Editing a minibinder against an N-acetyltransferase domain-containing protein

A lone phenylalanine, set in a loop, stands out in the glutamate-rich site considered here. The site belongs to an N-acetyltransferase domain-containing protein, and the sequence shown may be one domain of it. All structures and binding effects below, however plausible, were computed and not measured.

Target sequence: MTEIRTPRLLLRRWTDDDLVPMADINADPEVMRWIGDGSVRDLEQTAEDIENWEEEWDEEGFGLFAVELLASGELIGFAGLSVPEFQPAGVPDVQISWRLGRPFWGQGYASEAAHATLEFALQDRGLDGVISITHLSNTASENISRKLGMDLASEVRHPVHKTPQHIHTIDLTEYEG

Starting minibinder, 63 residues: MSEADRERILRTRARKLARSLRDAGLNPLDRDFFKEMARIFFSGPFSEEDLEEMVRIVEEESR

Computed backbone of the complex, before any changes:
């Protein structure tokens, strides 16, 4: 199974033991504030999420990694690639995304996981580019996109939630991982 | 594009769309509504054959 090791993190496939800690992350309104309609997700919804994320690994050969902290063995969230749930014209068709539990913010973990994900996208999957779709008020997530070298390409509205979204892009053929 | 690649792409998009609609309290089994949403959510033009395949996938997976 595909794994990536960084100085502090293990990016790995999902296991049954990840359900409860991931559900705890999804239950935090500050974590979920800018995602979807802003509502939190319960245990059953998180179980379905993990099942769907692993299904995408099986179908696409890429997906969202469970992110484990090497020092403690704790699951701290996810980072990885996905087929976007909606896609504006003229941008790449693979999205990079991340979501970490609130105790793990402000320590560079999201940037570390996202850099490793971009290297995986280019070197292991041969992708020429990826996008990030974020609520325009999610400045923490946009700061990470800028640190990754992504550029703002457009502003759109989510087709169901009507929330304002920024699309950032990166050309991976120029990425120096 | 191979027929297998086309089917995989349609399946992934159909699954994603159906989940997004369900999460929003909408009915992905309404065939005309689902087809309309597929055109809105994804940027490419879809043939009617593509849309029928996506509908079929969602219907089969709902059983």
């Amino acid at each position: 199974m595909t794994e990536i090791r960084t100085p502090r993190l293990l990016l790995r496939r999902w296991t049954d033991d990840d359900l409860v800690p991931m559900a705890d992350i999804n239950a935090d309104p500050e974590v979920m504030r800018w995602i979807g309609d802003g509502s939190v997700r319960d245990l059953e919804q998180t179980a379905e999420d993990i099942e769907n994320w692993e299904e995408e690994w099986d179908e696409e050969g890429f997906g969202l990694f469970a992110v484990e902290l090497l020092a403690s063995g704790e699951l701290i969230g996810f980072a990885g690639l996905s087929v976007p749930e909606f896609q504006p014209a003229g941008v790449p068709d693979v999205q990079i995304s991340w979501r970490l539990g609130r105790p793990f913010w402000g320590q560079g973990y999201a940037s570390e996981a996202a850099h490793a994900t971009l290297e995986f996208a280019l070197q292991d999957r041969g992708l020429d580019g990826v996008i990030s779709i974020t609520h325009l008020s999610n400045t923490a997530s946009e700061n990470i996109s800028r640190k990754l070298g992504m550029d703002l390409a457009s502003e759109v509205r989510h087709p169901v939630h009507k929330t304002p979204q920024h699309i950032h892009t990166i050309d991976l053929t120029e990425y120096e991982g | 594009m191979s027929e297998a690649d086309r089917e995989r792409i349609l399946r992934t998009r159909a699954r994603k769309l159906a989940r997004s609609l369900r999460d929003a309290g909408l009915n992905p089994l309404d065939r005309d509504f689902f087809k309309e949403m597929a055109r809105i959510f994804f940027s490419g033009p879809f043939s009617e054959e593509d849309l029928e395949e996506m509908v079929r996938i969602v219907e089969e997976e709902s059983r």

In the starting model, the binder's first helix laid R8, R11, R15, K16 and R19 along a target helix bearing E55, E56, E59 and E60. Binder F41, in the second helix, rested against the phenylalanine, target F86, and against target P159 and V160. A script made each variant from the best design so far, called the template. Residues below belong to the binder unless marked as the target's.

K16R/D23E/A24L was far inferior by the score. All three sit in the first helix. R16 kept the lysine's hydrogen bond to the backbone of target V83 but lost its salt bridge to target E56. E23 gave up a bridge to target R41 and lay near the like charge of target D49, while L24 settled against target V160. R11 and R15 each lost a salt bridge too, so poorer charge pairing probably outweighed the added packing.

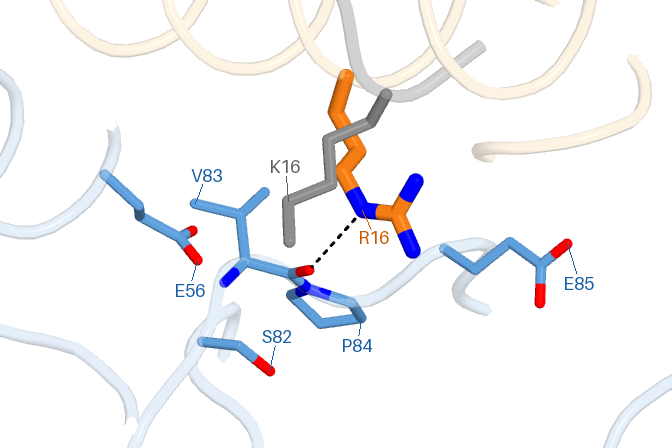
K16R near target E56, V83 and E85, with the old side chain gray, the new one orange and target residues blue. The close-ups each come from a single predicted structure, whose polar contacts are dashed; the text goes by what most predictions agree on, which may be fewer bonds.

F41L underperformed heavily in silico. Leucine still met target F86, P159 and V160 and kept the backbone hydrogen bond to target Q87, so the contacts did not explain the drop. A flat ring may have fitted that surface better than a branched chain.

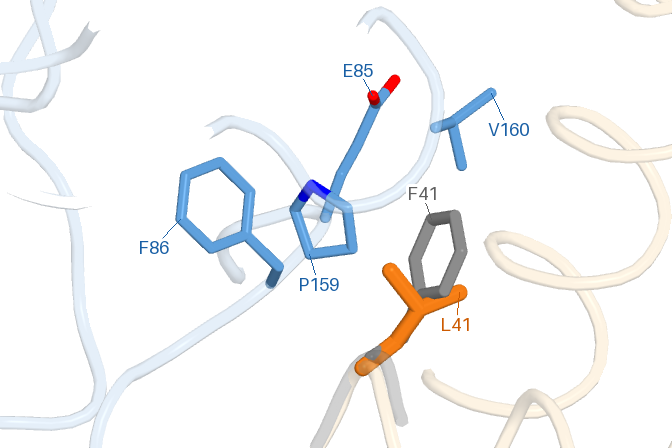
F41L beside target F86, P159 and V160.

By the score, K16G was greatly inferior, and the binder could not be placed reliably. Glycine has no side chain to reach target E56 or V83, and its flexibility tends to destabilize a helix. Either effect could have contributed.

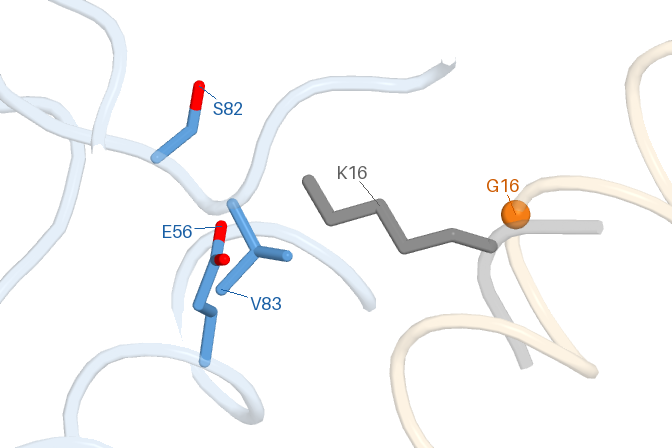
K16G with target E56, S82 and V83.

K16W also underperformed by a wide margin, leaving the binding mode uncertain. Tryptophan offers ample surface for packing but no positive charge. Together with the arginine and glycine variants, this suggested that lysine had the particular reach and charge to engage both target E56 and the backbone of target V83.

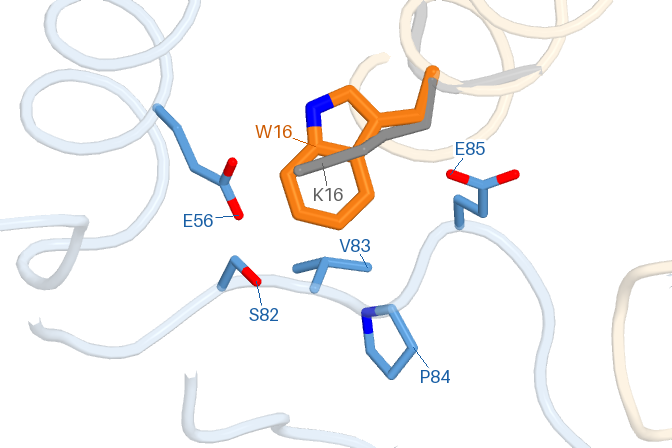
K16W laid onto the template's pose, near target E56, V83 and E85.

R11K/A24H/F41Y proved far inferior by the score and gave no dependable model of the complex. It shortened the partner of target E59, put a ring at the fringe near target V160 and H161, and added a hydroxyl to the ring that had met target F86. The three effects could not be separated.

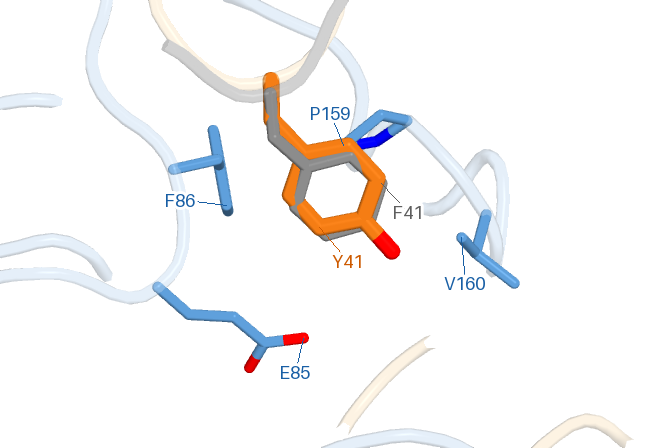
F41Y among target E85, F86, P159 and V160.

I40E, in the second helix, underperformed in silico. Isoleucine had only grazed target P159, and glutamate brushed target P159 and K162 without forming a salt bridge. An unpaired negative charge may have been unwelcome at so acidic a site.

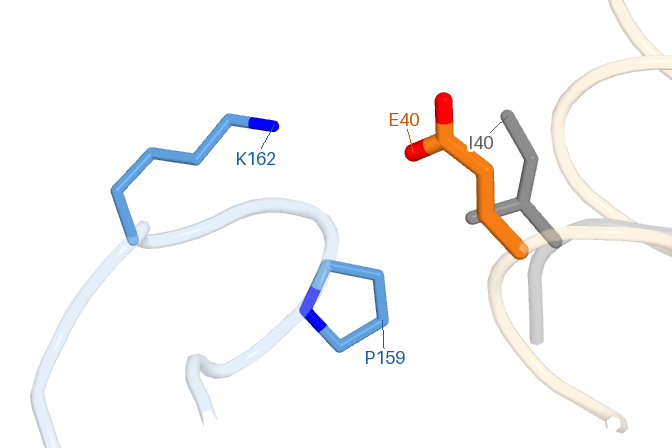
I40E near target P159 and K162.

R8A/R11K/L26V was much inferior by the score, with no trustworthy placement. Alanine could not maintain the salt bridge from R8 to target E60, and K11 altered the partner of target E59. Loop residue L26 had only skimmed target V160. The lost charge was a plausible cause, though not an isolated one.

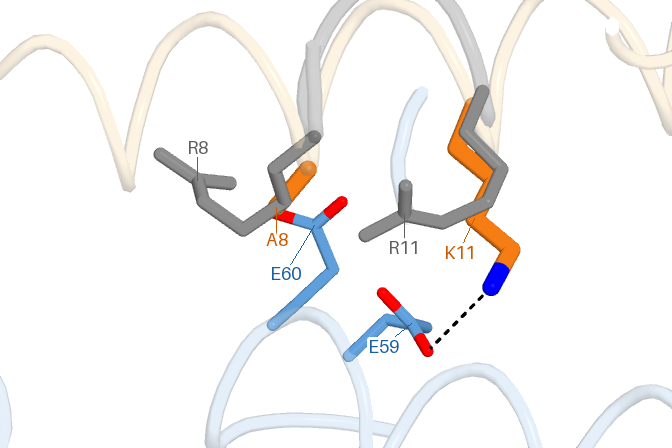
R8A and R11K with target E59 and E60.

R8K/R19N/F41W underperformed severely in silico, and its position on the target was unresolved. In the template, R8 had paired with target E60, while R19 had hydrogen-bonded to target N52 and paired with target E55. Short, neutral asparagine cannot make a salt bridge, and tryptophan needs more room than F41, so both parts of the interface may have suffered.

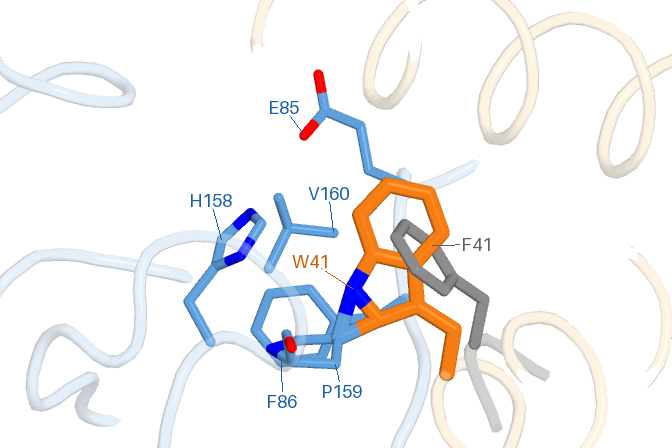
F41W beside target F86, H158, P159 and V160.

R19L/S20R/L26Y came out far inferior by the score, again without a reliable complex. Leucine could offer neither of the polar contacts of R19. The other edits put large side chains where the binder had lightly touched target E85 and V160. Any attraction between R20 and target E85 was apparently not enough to compensate.

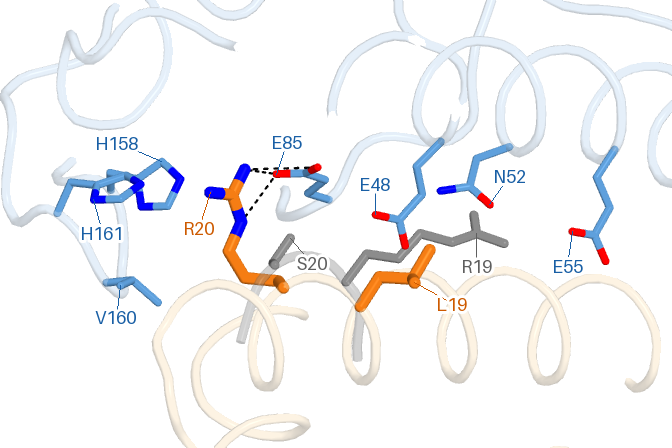
S20R and R19L near target N52, E55, E85 and V160.

F42I underperformed sharply in silico and left the docking in doubt. F42, at the end of the second helix, had rested against target E85. That modest contact hardly explained so large an effect, and the ring may also have supported the binder's own fold.

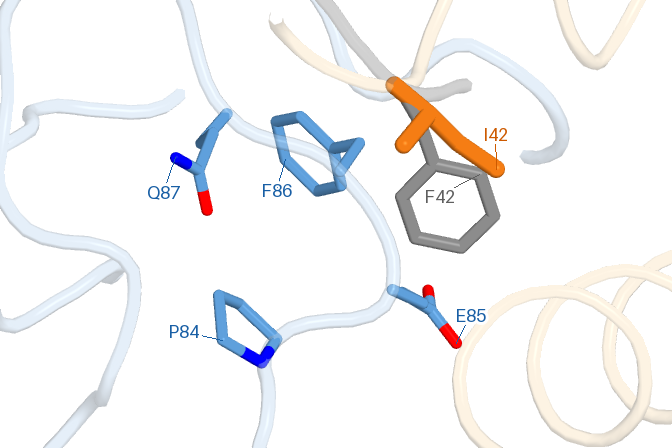
F42I with target P84, E85, F86 and Q87.

D5E/F33L/S62N was inferior by the score. These positions, one in each helix, had no lasting contact with the target before or after, and F41 even gained packing against target E85. The interface offered no explanation, though the edits may have disturbed the binder internally.

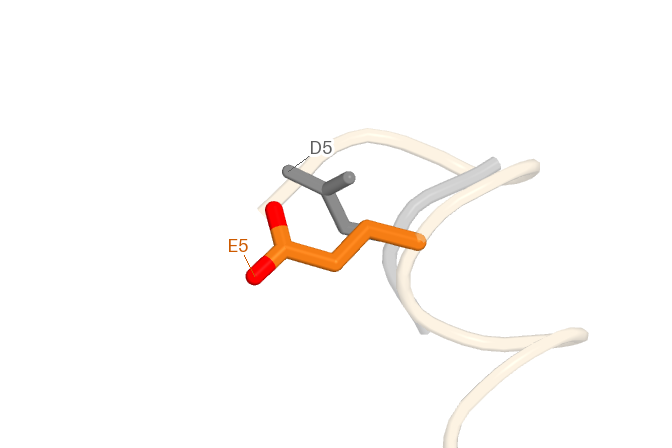
D5E, with no target residue close enough to be drawn.

P28Y outperformed the starting design in silico and became the template. Neither proline nor tyrosine at this loop position held a contact with the target, but the first helix changed partners. R13 traded a hydrogen bond to target Q87 for a salt bridge to target D93 and packing against target V83, and R22 paired with target E48. Replacing a rigid proline may have let the helix settle differently.

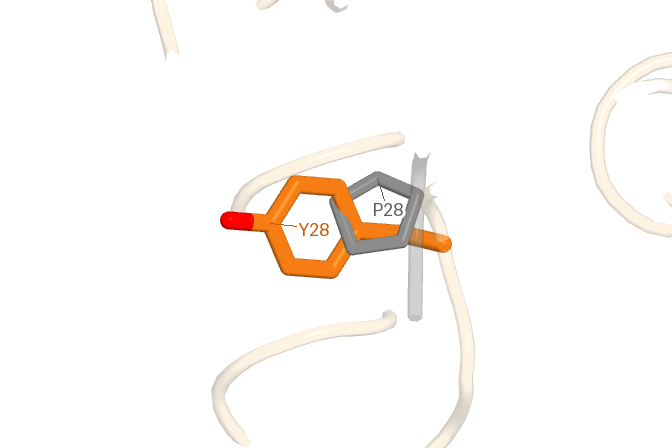
P28Y, with no target residue near enough to show.

Against this template, T12H/K16V/F41W was far inferior by the score and could not be docked with confidence. T12 had hydrogen-bonded to target E60 while lying against target V83, a spot that may have been too tight for histidine. Valine removed the charge facing target E56, and tryptophan enlarged the ring beside target F86. The result fitted the earlier K16 variants without singling out that edit.

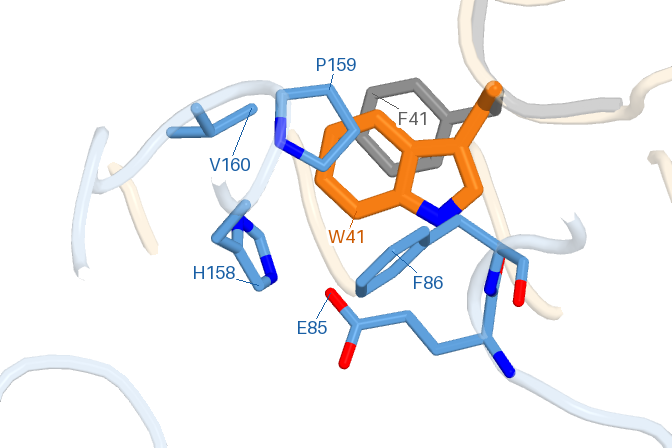
F41W laid onto the template's pose, near target F86, H158, P159 and V160.

S20V/D23E/P45Q was superior by the score, and all three edits joined P28Y in the template. S20 had by then been hydrogen-bonded to target E85, whereas valine packed against both target E85 and V160. E23 kept the salt bridge to target R41 despite the nearby like charge of target E48, and Q45, in a loop, just reached target Q87. K16 and F41 gained packing against target E85 and H158, respectively, although F41 and F42 lost other packing and R19 lost its bridge to target E55. The nonpolar contact of V20 was a plausible contributor, but no edit was tested alone. D23E had also appeared in a much inferior variant, so its company seemed to matter.

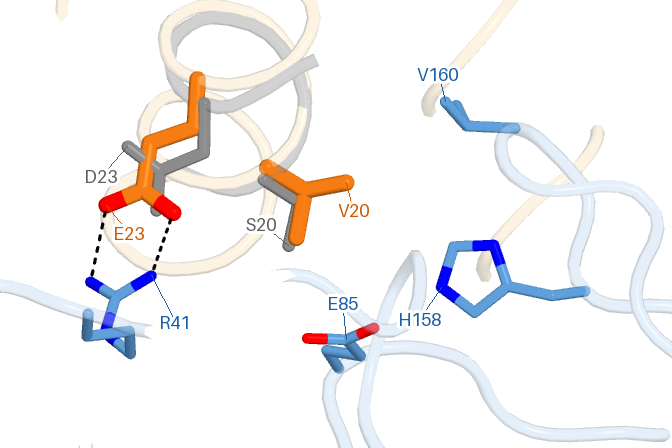
S20V and D23E with target R41, E85, H158 and V160.

R8Y/R13M/L21V underperformed the new template by a large margin, and no credible pose emerged. Two neutral residues replaced the arginines paired with target E60 and D93, while L21 had made only glancing contact with target V160. Losing those salt bridges was the likeliest explanation.

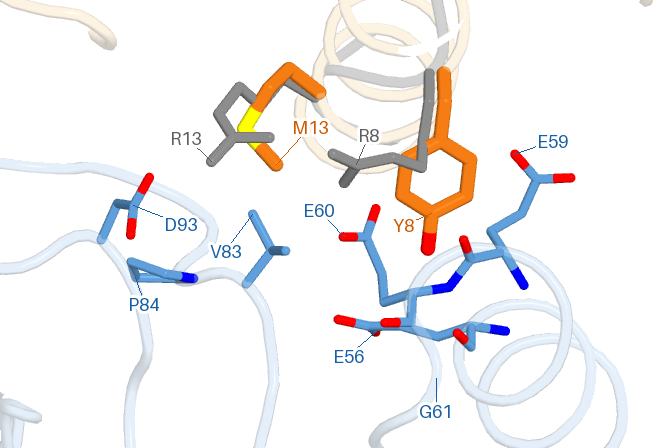
R8Y and R13M laid onto the template's pose, near target E60, V83 and D93.

R15K/Y28T/F41S was about level by the score, so the template stayed. K15 preserved the salt bridge to target E55, and T28, like tyrosine, had no steady target partner. S41 kept its contact with target F86 and the backbone hydrogen bond to target Q87, but no longer reached target H158, P159 or V160. Meanwhile L21 met target V160, M37 met target P159 and F42 met target F86, though R22 and L26 lost their contacts. Neighbors may thus have covered for the missing ring, which was dispensable in this combination.

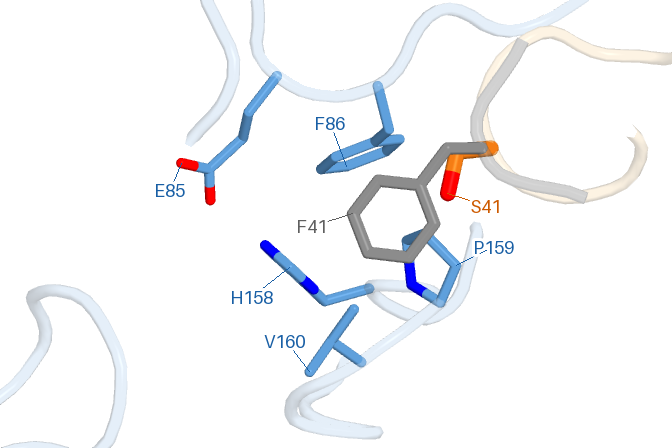
F41S beside target F86, H158, P159 and V160.

R15Y/V20K/F41V underperformed in silico. Y15 lost the salt bridge to target E55 and found no replacement. K20 paired with target E85 and hydrogen-bonded to target H161, while V41 retained target F86 and P159 but not H158 or V160. K16, L26 and I40 also lost packing. Together these losses seemed to outweigh the new polar contacts.

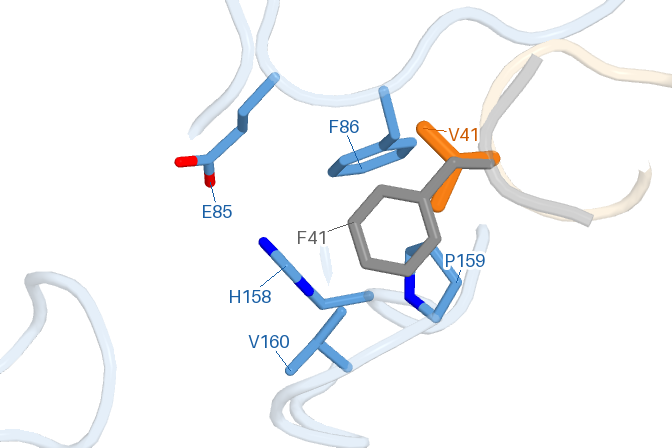
F41V beside target F86, H158, P159 and V160.

The best design overall carried S20V/D23E/P28Y/P45Q. It was far superior to the start by the score, and its interface was predicted with confidence.

Final sequence: MSEADRERILRTRARKLARVLREAGLNYLDRDFFKEMARIFFSGQFSEEDLEEMVRIVEEESR

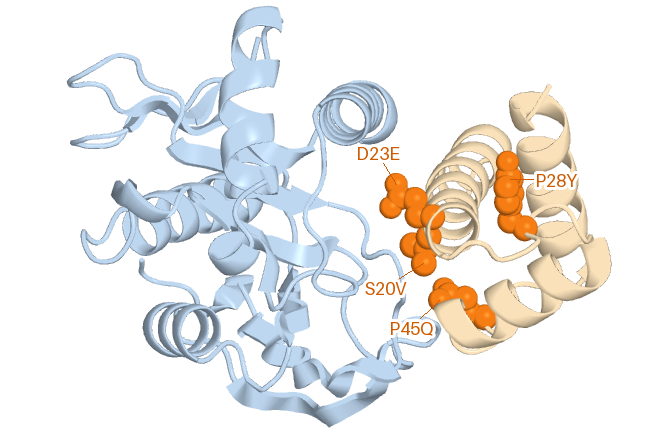
The whole final complex, with the target pale blue, the binder pale orange and side chains that differ from the start as orange spheres.

For this target, the predictions favored a positively charged first helix, with R8, R11, R13, R15, K16 and R22 facing target E60, E59, D93, E55, E56 and E48, respectively. Lysine was preferred at position 16, whereas either arginine or lysine could make the bridge at position 15. T12 and R19 supplied hydrogen bonds to target E60 and N52, and an acidic residue at position 23 answered target R41.

Along the target's loops, the predictions favored nonpolar packing from V20, L26, I40, F41 and F42, with hydrogen bonds from F41 and S43 to the target's backbone. Phenylalanine was the safest choice at positions 41 and 42, although serine at 41 was tolerated in a variant where neighbors took up the packing. Away from the interface, tyrosine was favored over proline at position 28. The changes to avoid were removing positive charge from the first helix, replacing K16, putting an acid at position 40, and exchanging either interface phenylalanine for a branched aliphatic side chain.